# Fitting a minibinder to an acyl carrier protein

The surface this binder covered was a patch of short helices and connecting loops on an acyl carrier protein from Nannocystis. An exposed isoleucine and its nonpolar neighbors lay between aspartates on one side and arginines on the others. Every statement about binding here rests on computed structures, with nothing measured.

Target sequence: MKSAAEIRDWMVDYLANNLRIERAAIDPSTRLDDYGMQSILAAAMTRDLQDYVGFELPQNIAARHPTIDALAQALADPSLQT

Starting binder, 84 residues: SSSFERFLREHPAPYLRFLVRLKKRDPREFRELAEEVGYSEDLIRFLEDGADAAEEMLARGESIEDYARDFARRFLERLAREAQ

In silico complex, binder last:
Amino acid sequence: MKSAAEIRDWMVDYLANNLRIERAAIDPSTRLDDYGMQSILAAAMTRDLQDYVGFELPQNIAARHPTIDALAQALADPSLQT
Amino acid sequence: SSSFERFLREHPAPYLRFLVRLKKRDPREFRELAEEVGYSEDLIRFLEDGADAAEEMLARGESIEDYARDFARRFLERLAREAQ
């Protein structure tokens, strides 16, 4: 099972690599929709994140946990994985 | 304006390059993802055409910076019309 830190780092790396921007420009405490999370990038990241964590993401989990840090913590908590 | 609108205005070329790479890798997946987002057929074709034009510019070694700013402006205008 992936830790919150592993999931956070994965998301930061995913955004940095796919947008070709520096990792330092990605603030894990900033809202995810600042990185286009209502877009094709968001849909692509969701599919790849599910493959990384090994389960389908609970519906609306990003709306309930709208920052990289908050989403990573929620995905690492088995009680939120339904 | 939404956070996505601000993101596009601040990072138009990185976003357009991402669209180019995704479409080049798998054009069927590109369209499937756009449909999952809920974009109309007209908006999907707009994104496909923009990605194709940018790919041709990149293949010729041309900068896409000015084009990407214009693309982002036109994309946001289309999104606003479809939100009505």
């Amino acid at each position: 099972m992936k830790s919150a830190a592993e999931i956070r780092d994965w998301m930061v790396d995913y955004l940095a690599n796919n947008l070709r921007i520096e990792r330092a420009a990605i603030d894990p405490s900033t809202r995810l929709d600042d990185y286009g999370m209502q877009s094709i990038l968001a849909a692509a990241m969701t599919r790849d994140l599910q493959d990384y964590v090994g389960f389908e993401l609970p519906q609306n989990i990003a709306a309930r946990h709208p920052t990289i840090d908050a989403l990573a913590q929620a995905l690492a908590d088995p009680s939120l994985q339904t | 304006s939404s956070s996505f609108e601000r993101f596009l205005r601040e990072h138009p070329a990185p976003y357009l390059r991402f669209l180019v790479r995704l479409k080049k890798r798998d054009p069927r997946e590109f369209r499937e993802l756009a449909e999952e987002v809920g974009y109309s057929e007209d908006l999907i074709r707009f994104l496909e055409d923009g990605a194709d034009a940018a790919e041709e510019m990149l293949a010729r070694g041309e900068s896409i910076e000015d084009y990407a700013r214009d693309f982002a402006r036109r994309f946001l205008e289309r999104l606003a019309r479809e939100a009505q």

Target residues are labelled as such below; all others belong to the binder. The binder's helix 1 lay against target Asp33 through Ser39, helix 2 reached target Asn18 and Leu41, and helix 3 ran from target Ile40 to Arg47. Each trial was compared with the working design, the best one up to that point.

## The rim and helix 3

Trial 1 made H11N and E56A, and predicted binding stayed about the same. Neither position, one in a loop and one in helix 4, held a steady target contact before or after. The starting binder remained the working design.

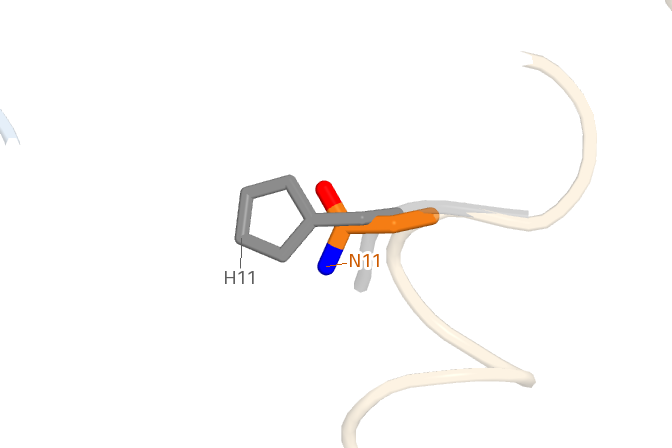
H11N, with no target residue near enough to draw; close-ups show old side chains in gray, new ones in orange and target residues in blue. Throughout, dashed lines are the polar contacts of just the one model drawn; the discussion ignores those that don't recur across predictions.

Trial 2 combined S3K, E32Y and L33M, leaving the modelled interface no better or worse. Lys3 traded serine's hydrogen bonds to target Asp33 and Asp34 for a salt bridge to the latter. Tyr32 lay against target Arg47 instead of pairing with its charge. Met33, nonpolar like leucine, kept the contacts with target Ile40, Ala43, Ala44 and Arg47. None was retained.

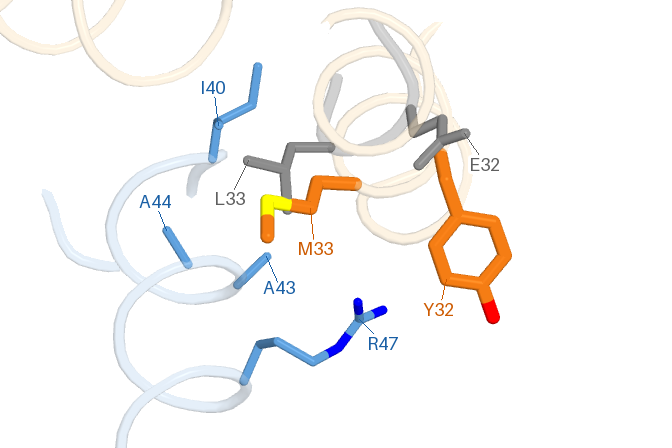
L33M and E32Y beside target Ile40, Ala43, Ala44 and Arg47.

In trial 3, R21Y, E32D, L33E and L47S were predicted to impair binding. Glu33 formed a salt bridge with target Arg47 but gave up target Ile40, plausibly a poor exchange on a nonpolar patch. The shorter Asp32 lost its salt bridge, Tyr21 lost arginine's hydrogen bond to the backbone of target Asn18, and Ser47 lost a marginal contact.

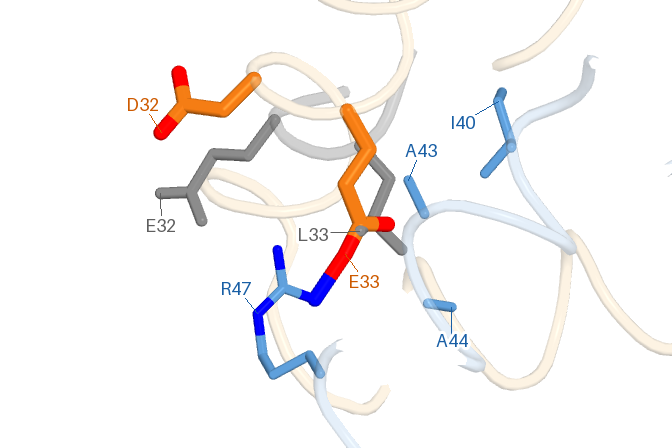
L33E and E32D with target Ile40, Ala43, Ala44 and Arg47.

Trial 4, F18I with L33V, brought a predicted loss. Ile18 in helix 2 no longer reached target Ile40, and Val33 let go of target Ala44. Both remained hydrophobic, which suggests that reach mattered as well as greasiness.

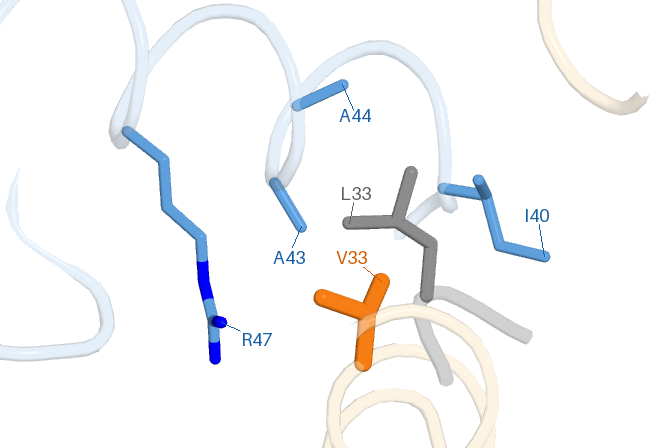
L33V facing target Ile40, Ala43, Ala44 and Arg47.

## Around target Ile40

L19M and A34Y, in trial 5, were disfavored by the calculation. Leu19 in helix 2 and Ala34 in helix 3 had both touched target Ile40. A tyrosine ring may have crowded the space alanine occupied, but the variant could not be placed reliably, so its contacts are unknown.

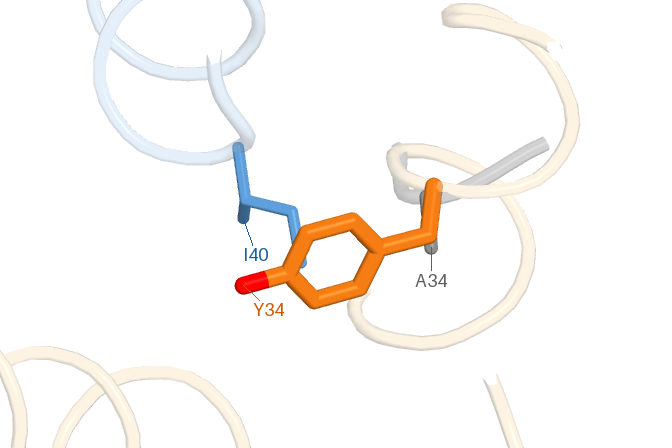
A34Y near target Ile40, with the variant overlaid on the earlier pose.

With L22W and E36L in trial 6, the modelled interface deteriorated. Leu22 in helix 2 had only grazed target Ile40, while Glu36 in helix 3 had paired with target Arg47. Added bulk or lost charge could have contributed, though the pose was too uncertain to say.

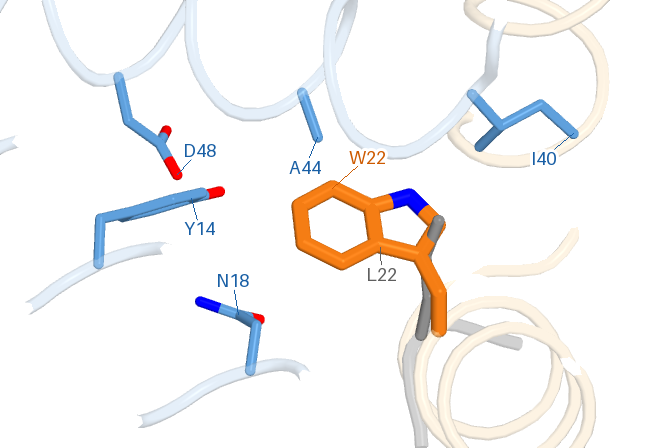
L22W among target Tyr14, Asn18, Ile40, Ala44 and Asp48.

## Helices 1 and 2 along the target loops

Trial 7 introduced F7M, R21Y and E29Q with little predicted effect. Phe7 had spread across target Leu19, Asp34, Tyr35 and Gly36; Met7 kept only target Leu19. Tyr21 made no steady contact, and Gln29 lost the salt bridge to target Arg47. New contacts elsewhere, including Arg25 with target Asp48, may have compensated. The working design stood.

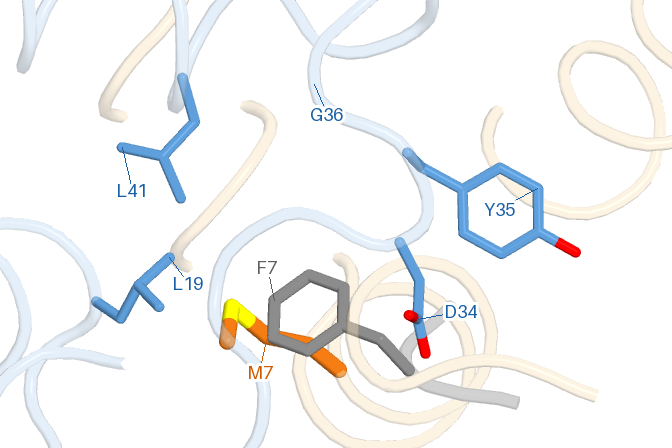
F7M beside target Leu19, Asp34, Tyr35, Gly36 and Leu41.

P14K, F18Y and E36Q gave trial 8 a predicted gain. In helix 2, Pro14 had scarcely met target Leu19, whereas the long Lys14 lay against target Ile21 and hydrogen-bonded to the backbone of target Arg20. Tyr18 lost target Ile40, and Gln36 lost its salt bridge. Lysine's reach is a plausible explanation, but the pose also shifted and no substitution was isolated. All three entered the working design.

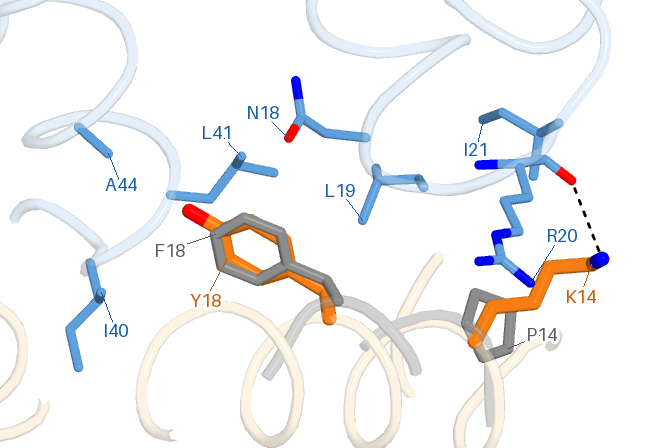
F18Y and P14K with target Asn18, Leu19, Arg20, Ile21, Ile40 and Leu41.

Trial 9 tried K14Q, Y18F and L79A, which were predicted to impair binding. Gln14 merely brushed the target loop, without lysine's hydrogen bond, and Ala79 in helix 5 lost leucine's contact with target Tyr35. Phe18 kept the same partners as tyrosine, pointing suspicion toward the two shortened side chains.

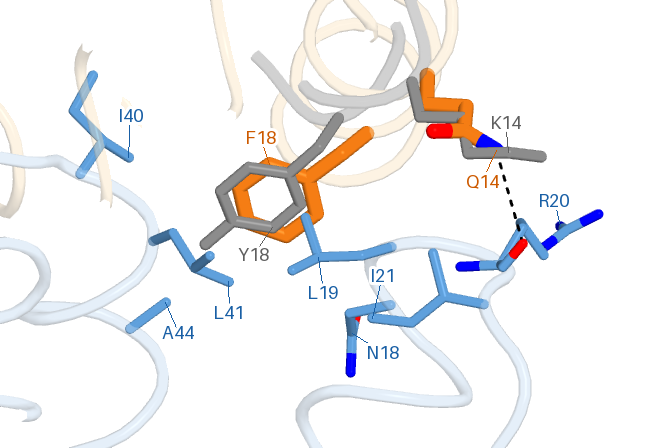
Y18F and K14Q near target Asn18, Leu19, Arg20, Ile21 and Leu41.

## Helix 3 and the loop beyond it

For E29K and Y39M, trial 10 returned a predicted loss. Lys29 replaced a salt bridge to target Arg47 with a like charge that hardly touched it. In the loop, Tyr39 had contacted target Met37 and Ile40 and hydrogen-bonded to the backbone of target Gln38. Methionine, with neither ring nor hydroxyl, made only glancing contact.

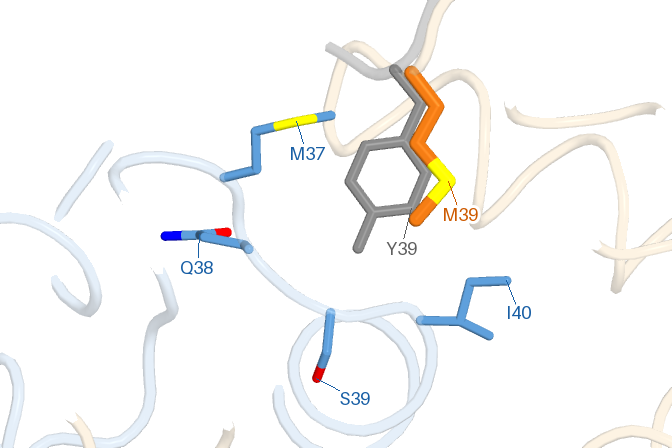
Y39M opposite target Met37, Gln38, Ser39 and Ile40.

Trial 11 made E5A, Y39S, A80L and E82A, and the modelled interface deteriorated sharply. Glu5 and Ala80 had only skimmed target Tyr35, and Glu82 had no steady partner. Removing the well-connected Tyr39 ring is therefore the most obvious suspect, although no dependable pose emerged to test that inference.

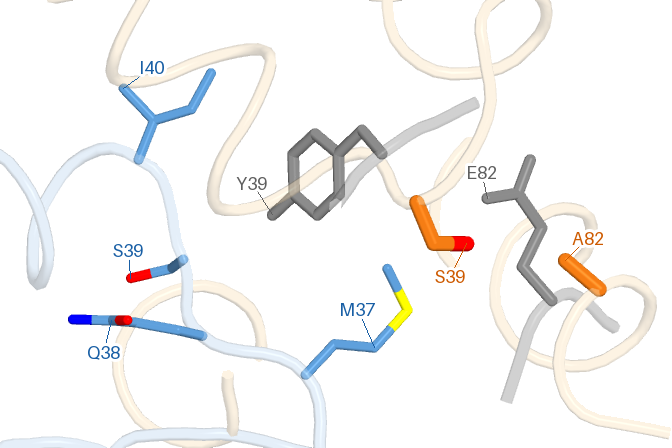
Y39S and E82A overlaid on the earlier pose, with target Met37, Gln38, Ser39 and Ile40.

## Outlying positions and the face of helix 2

In trial 12, H11N, P12A, D26S and A51I were favored by the calculation, and all were carried forward. These loop and helix 4 positions had no steady target contacts before or after, and Lys14 even lost its hydrogen bond. The contacts do not explain the result; an effect on the binder's own fold is possible.

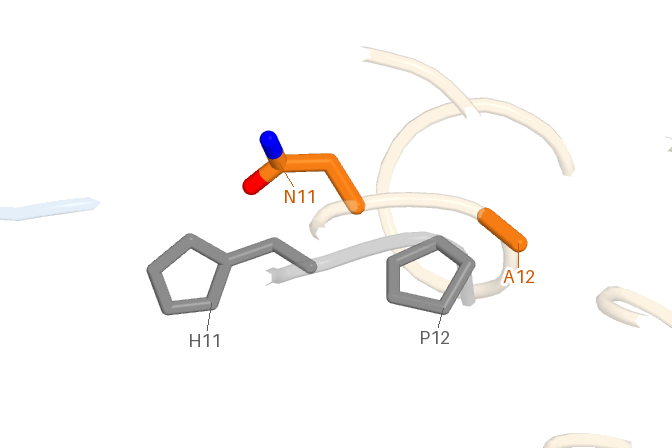
H11N and P12A, with no target residue close enough to show.

Trial 13 brought together K14E, Y15F, Y18F and P27K for a predicted loss. Tyr15 had hydrogen-bonded to the backbone of target Ile40, and that bond vanished with its hydroxyl. Glu14 moved from target Ile21 to target Leu19. Phe18 kept its partners and Lys27 had none, so positions 14 and 15 seem the likelier causes.

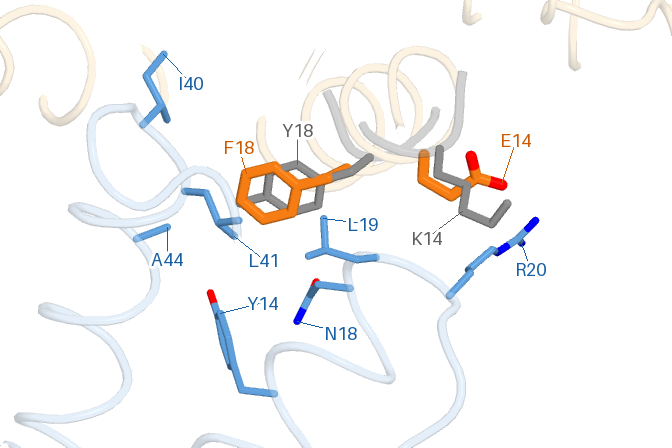
Y18F and K14E near target Asn18, Leu19, Arg20, Ile40 and Leu41.

F4L, K14E, Y15H and R21H, in trial 14, were predicted to impair binding severely. Leu4 in helix 1 left target Gln38 and Ser39 for target Leu32. His15 touched target Leu41 but lacked tyrosine's backbone hydrogen bond, and His21 lost arginine's contacts. Glu14 still met target Ile21. Shortening several side chains at once probably loosened the fit.

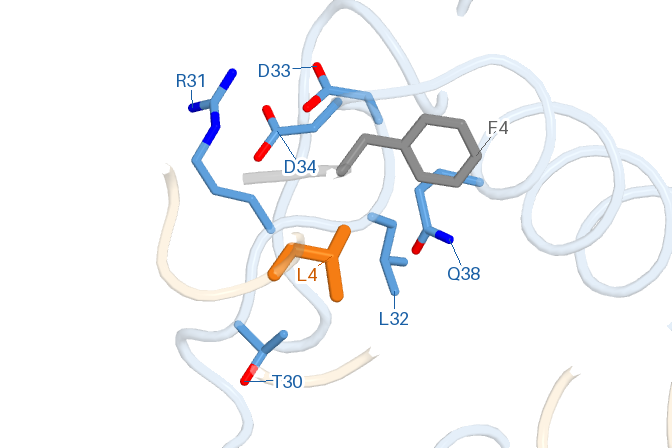
F4L near target Leu32, Asp34 and Gln38, with the old binder overlaid on the new pose.

Trial 15 paired Y18F with L43E, and the modelled interface improved. Phe18 regained target Ile40 alongside target Asn18 and Leu41, a largely nonpolar setting that suits a plain aromatic ring. Phe7 and Tyr15 also added contacts. Position 43 in helix 4 stayed clear of the target but may have contributed indirectly. Both substitutions joined the working design.

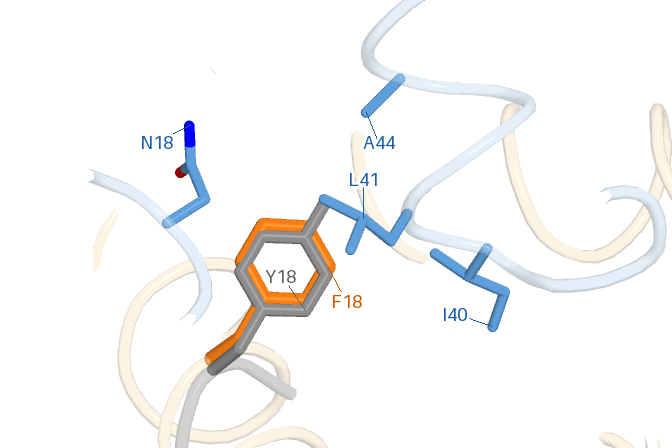
Y18F against target Asn18, Ile40, Leu41 and Ala44.

E10R and F18Y left predicted binding essentially level in trial 16. Arg10 in helix 1 only brushed target Asp34, while Tyr18 this time kept all of phenylalanine's partners, including target Ile40. Either ring apparently fitted, which cautions against crediting the previous gain to hydroxyl removal alone. Neither substitution was kept.

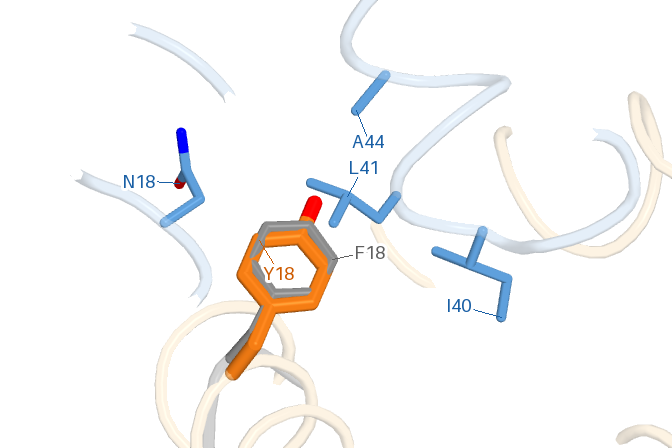
F18Y against target Asn18, Ile40, Leu41 and Ala44.

## The central cluster and its flanks

Trial 17 made L19A, R21K, E32K and Y39S, with a large predicted loss. Ala19 no longer reached target Ile40, Ser39 hardly did, and Tyr15 and Phe18 lost their hold on it too. Lys32 forfeited the salt bridge to target Arg47, although Lys21 still hydrogen-bonded to target Asn18. The cluster around the isoleucine appears to have come apart.

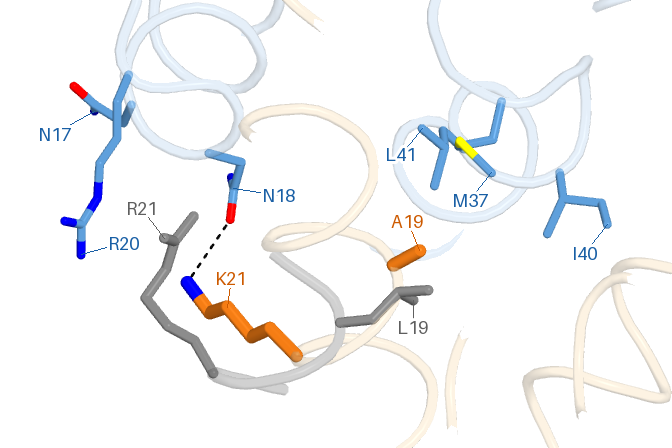
R21K and L19A near target Asn18, Arg20, Met37, Ile40 and Leu41.

The F4Y, R21K and V37I of trial 18 were strongly disfavored by the calculation. Tyr4 exchanged target Ser39 for target Thr30 and Asp34, and Ile37 in helix 3 touched more of the target than valine had. However, the pose shifted, Arg6 lost its salt bridge to target Asp34, and Lys21 sat near positive target Arg20 without arginine's hydrogen bond. The added bulk may have displaced the binder.

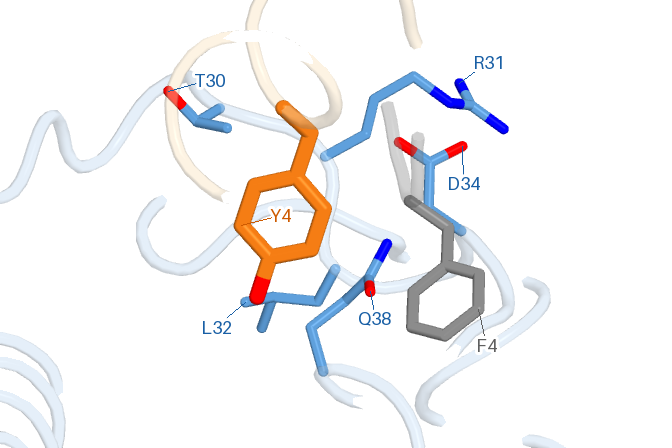
F4Y near target Thr30, Asp34 and Gln38, with the old binder overlaid on the new pose.

Trial 19 combined R6E, F18V and E29V, and the modelled interface deteriorated markedly. Glu6 reversed the charge that had paired with target Asp34, and the small Val18 lost target Ile40 and Leu41 as the pose shifted. Val29 removed a negative charge near target Asp48, but any relief was apparently outweighed.

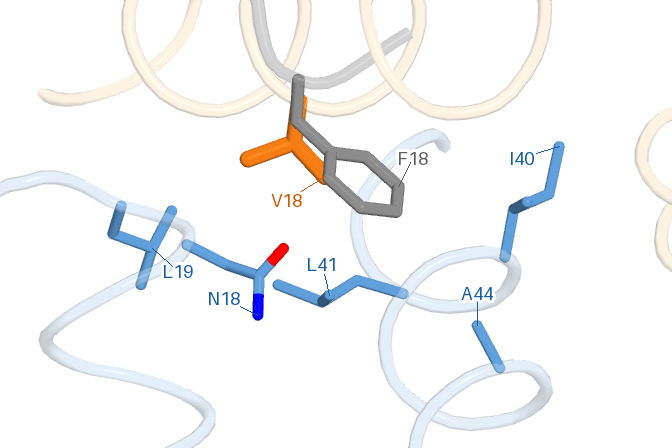
F18V near target Asn18, Leu19, Ile40, Leu41 and Ala44.

## What this surface asks of a binder

The best design came from trial 15 and carried H11N, P12A, P14K, D26S, E36Q, L43E and A51I. Its interface was confidently modelled, and its predicted binding was far better than the starting binder's.

Final sequence: SSSFERFLRENAAKYLRFLVRLKKRSPREFRELAEQVGYSEDEIRFLEDGIDAAEEMLARGESIEDYARDFARRFLERLAREAQ

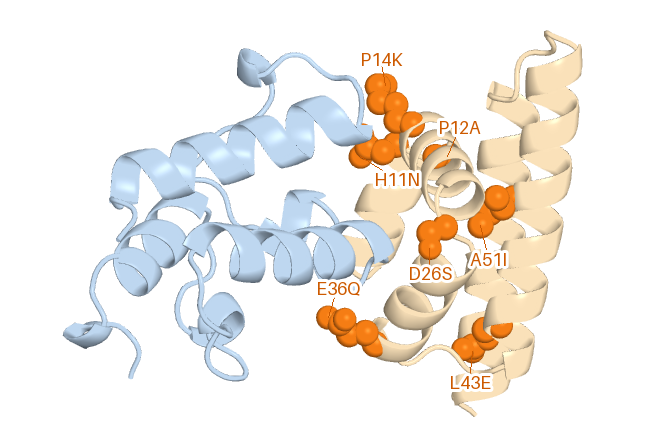
The final complex, with the target pale blue, the binder pale orange and side chains that differ from the start as orange spheres.

The predictions favor a close nonpolar fit around target Ile40, supplied by Phe18, Leu19, Phe30, Leu33, Ala34, Val37 and Tyr39. Position 18 suited phenylalanine or tyrosine, and position 33 leucine or methionine. Around this cluster, they favor Tyr15 for its hydrogen bond to the target backbone, Lys14 along target Leu19 and Ile21, and Phe4 against target Gln38 and Ser39. Arg6 and Glu32 complemented target Asp34 and Arg47, although replacing Glu32 was tolerated in one combination, as was replacing Arg21.

Most substitutions came in groups, so the warnings are inferences. The predictions argue against shrinking positions 18, 19, 33 or 39, putting a charge at 33, adding bulk at 22, 34 or 37, and reversing the charges that face target Asp34 and Arg47.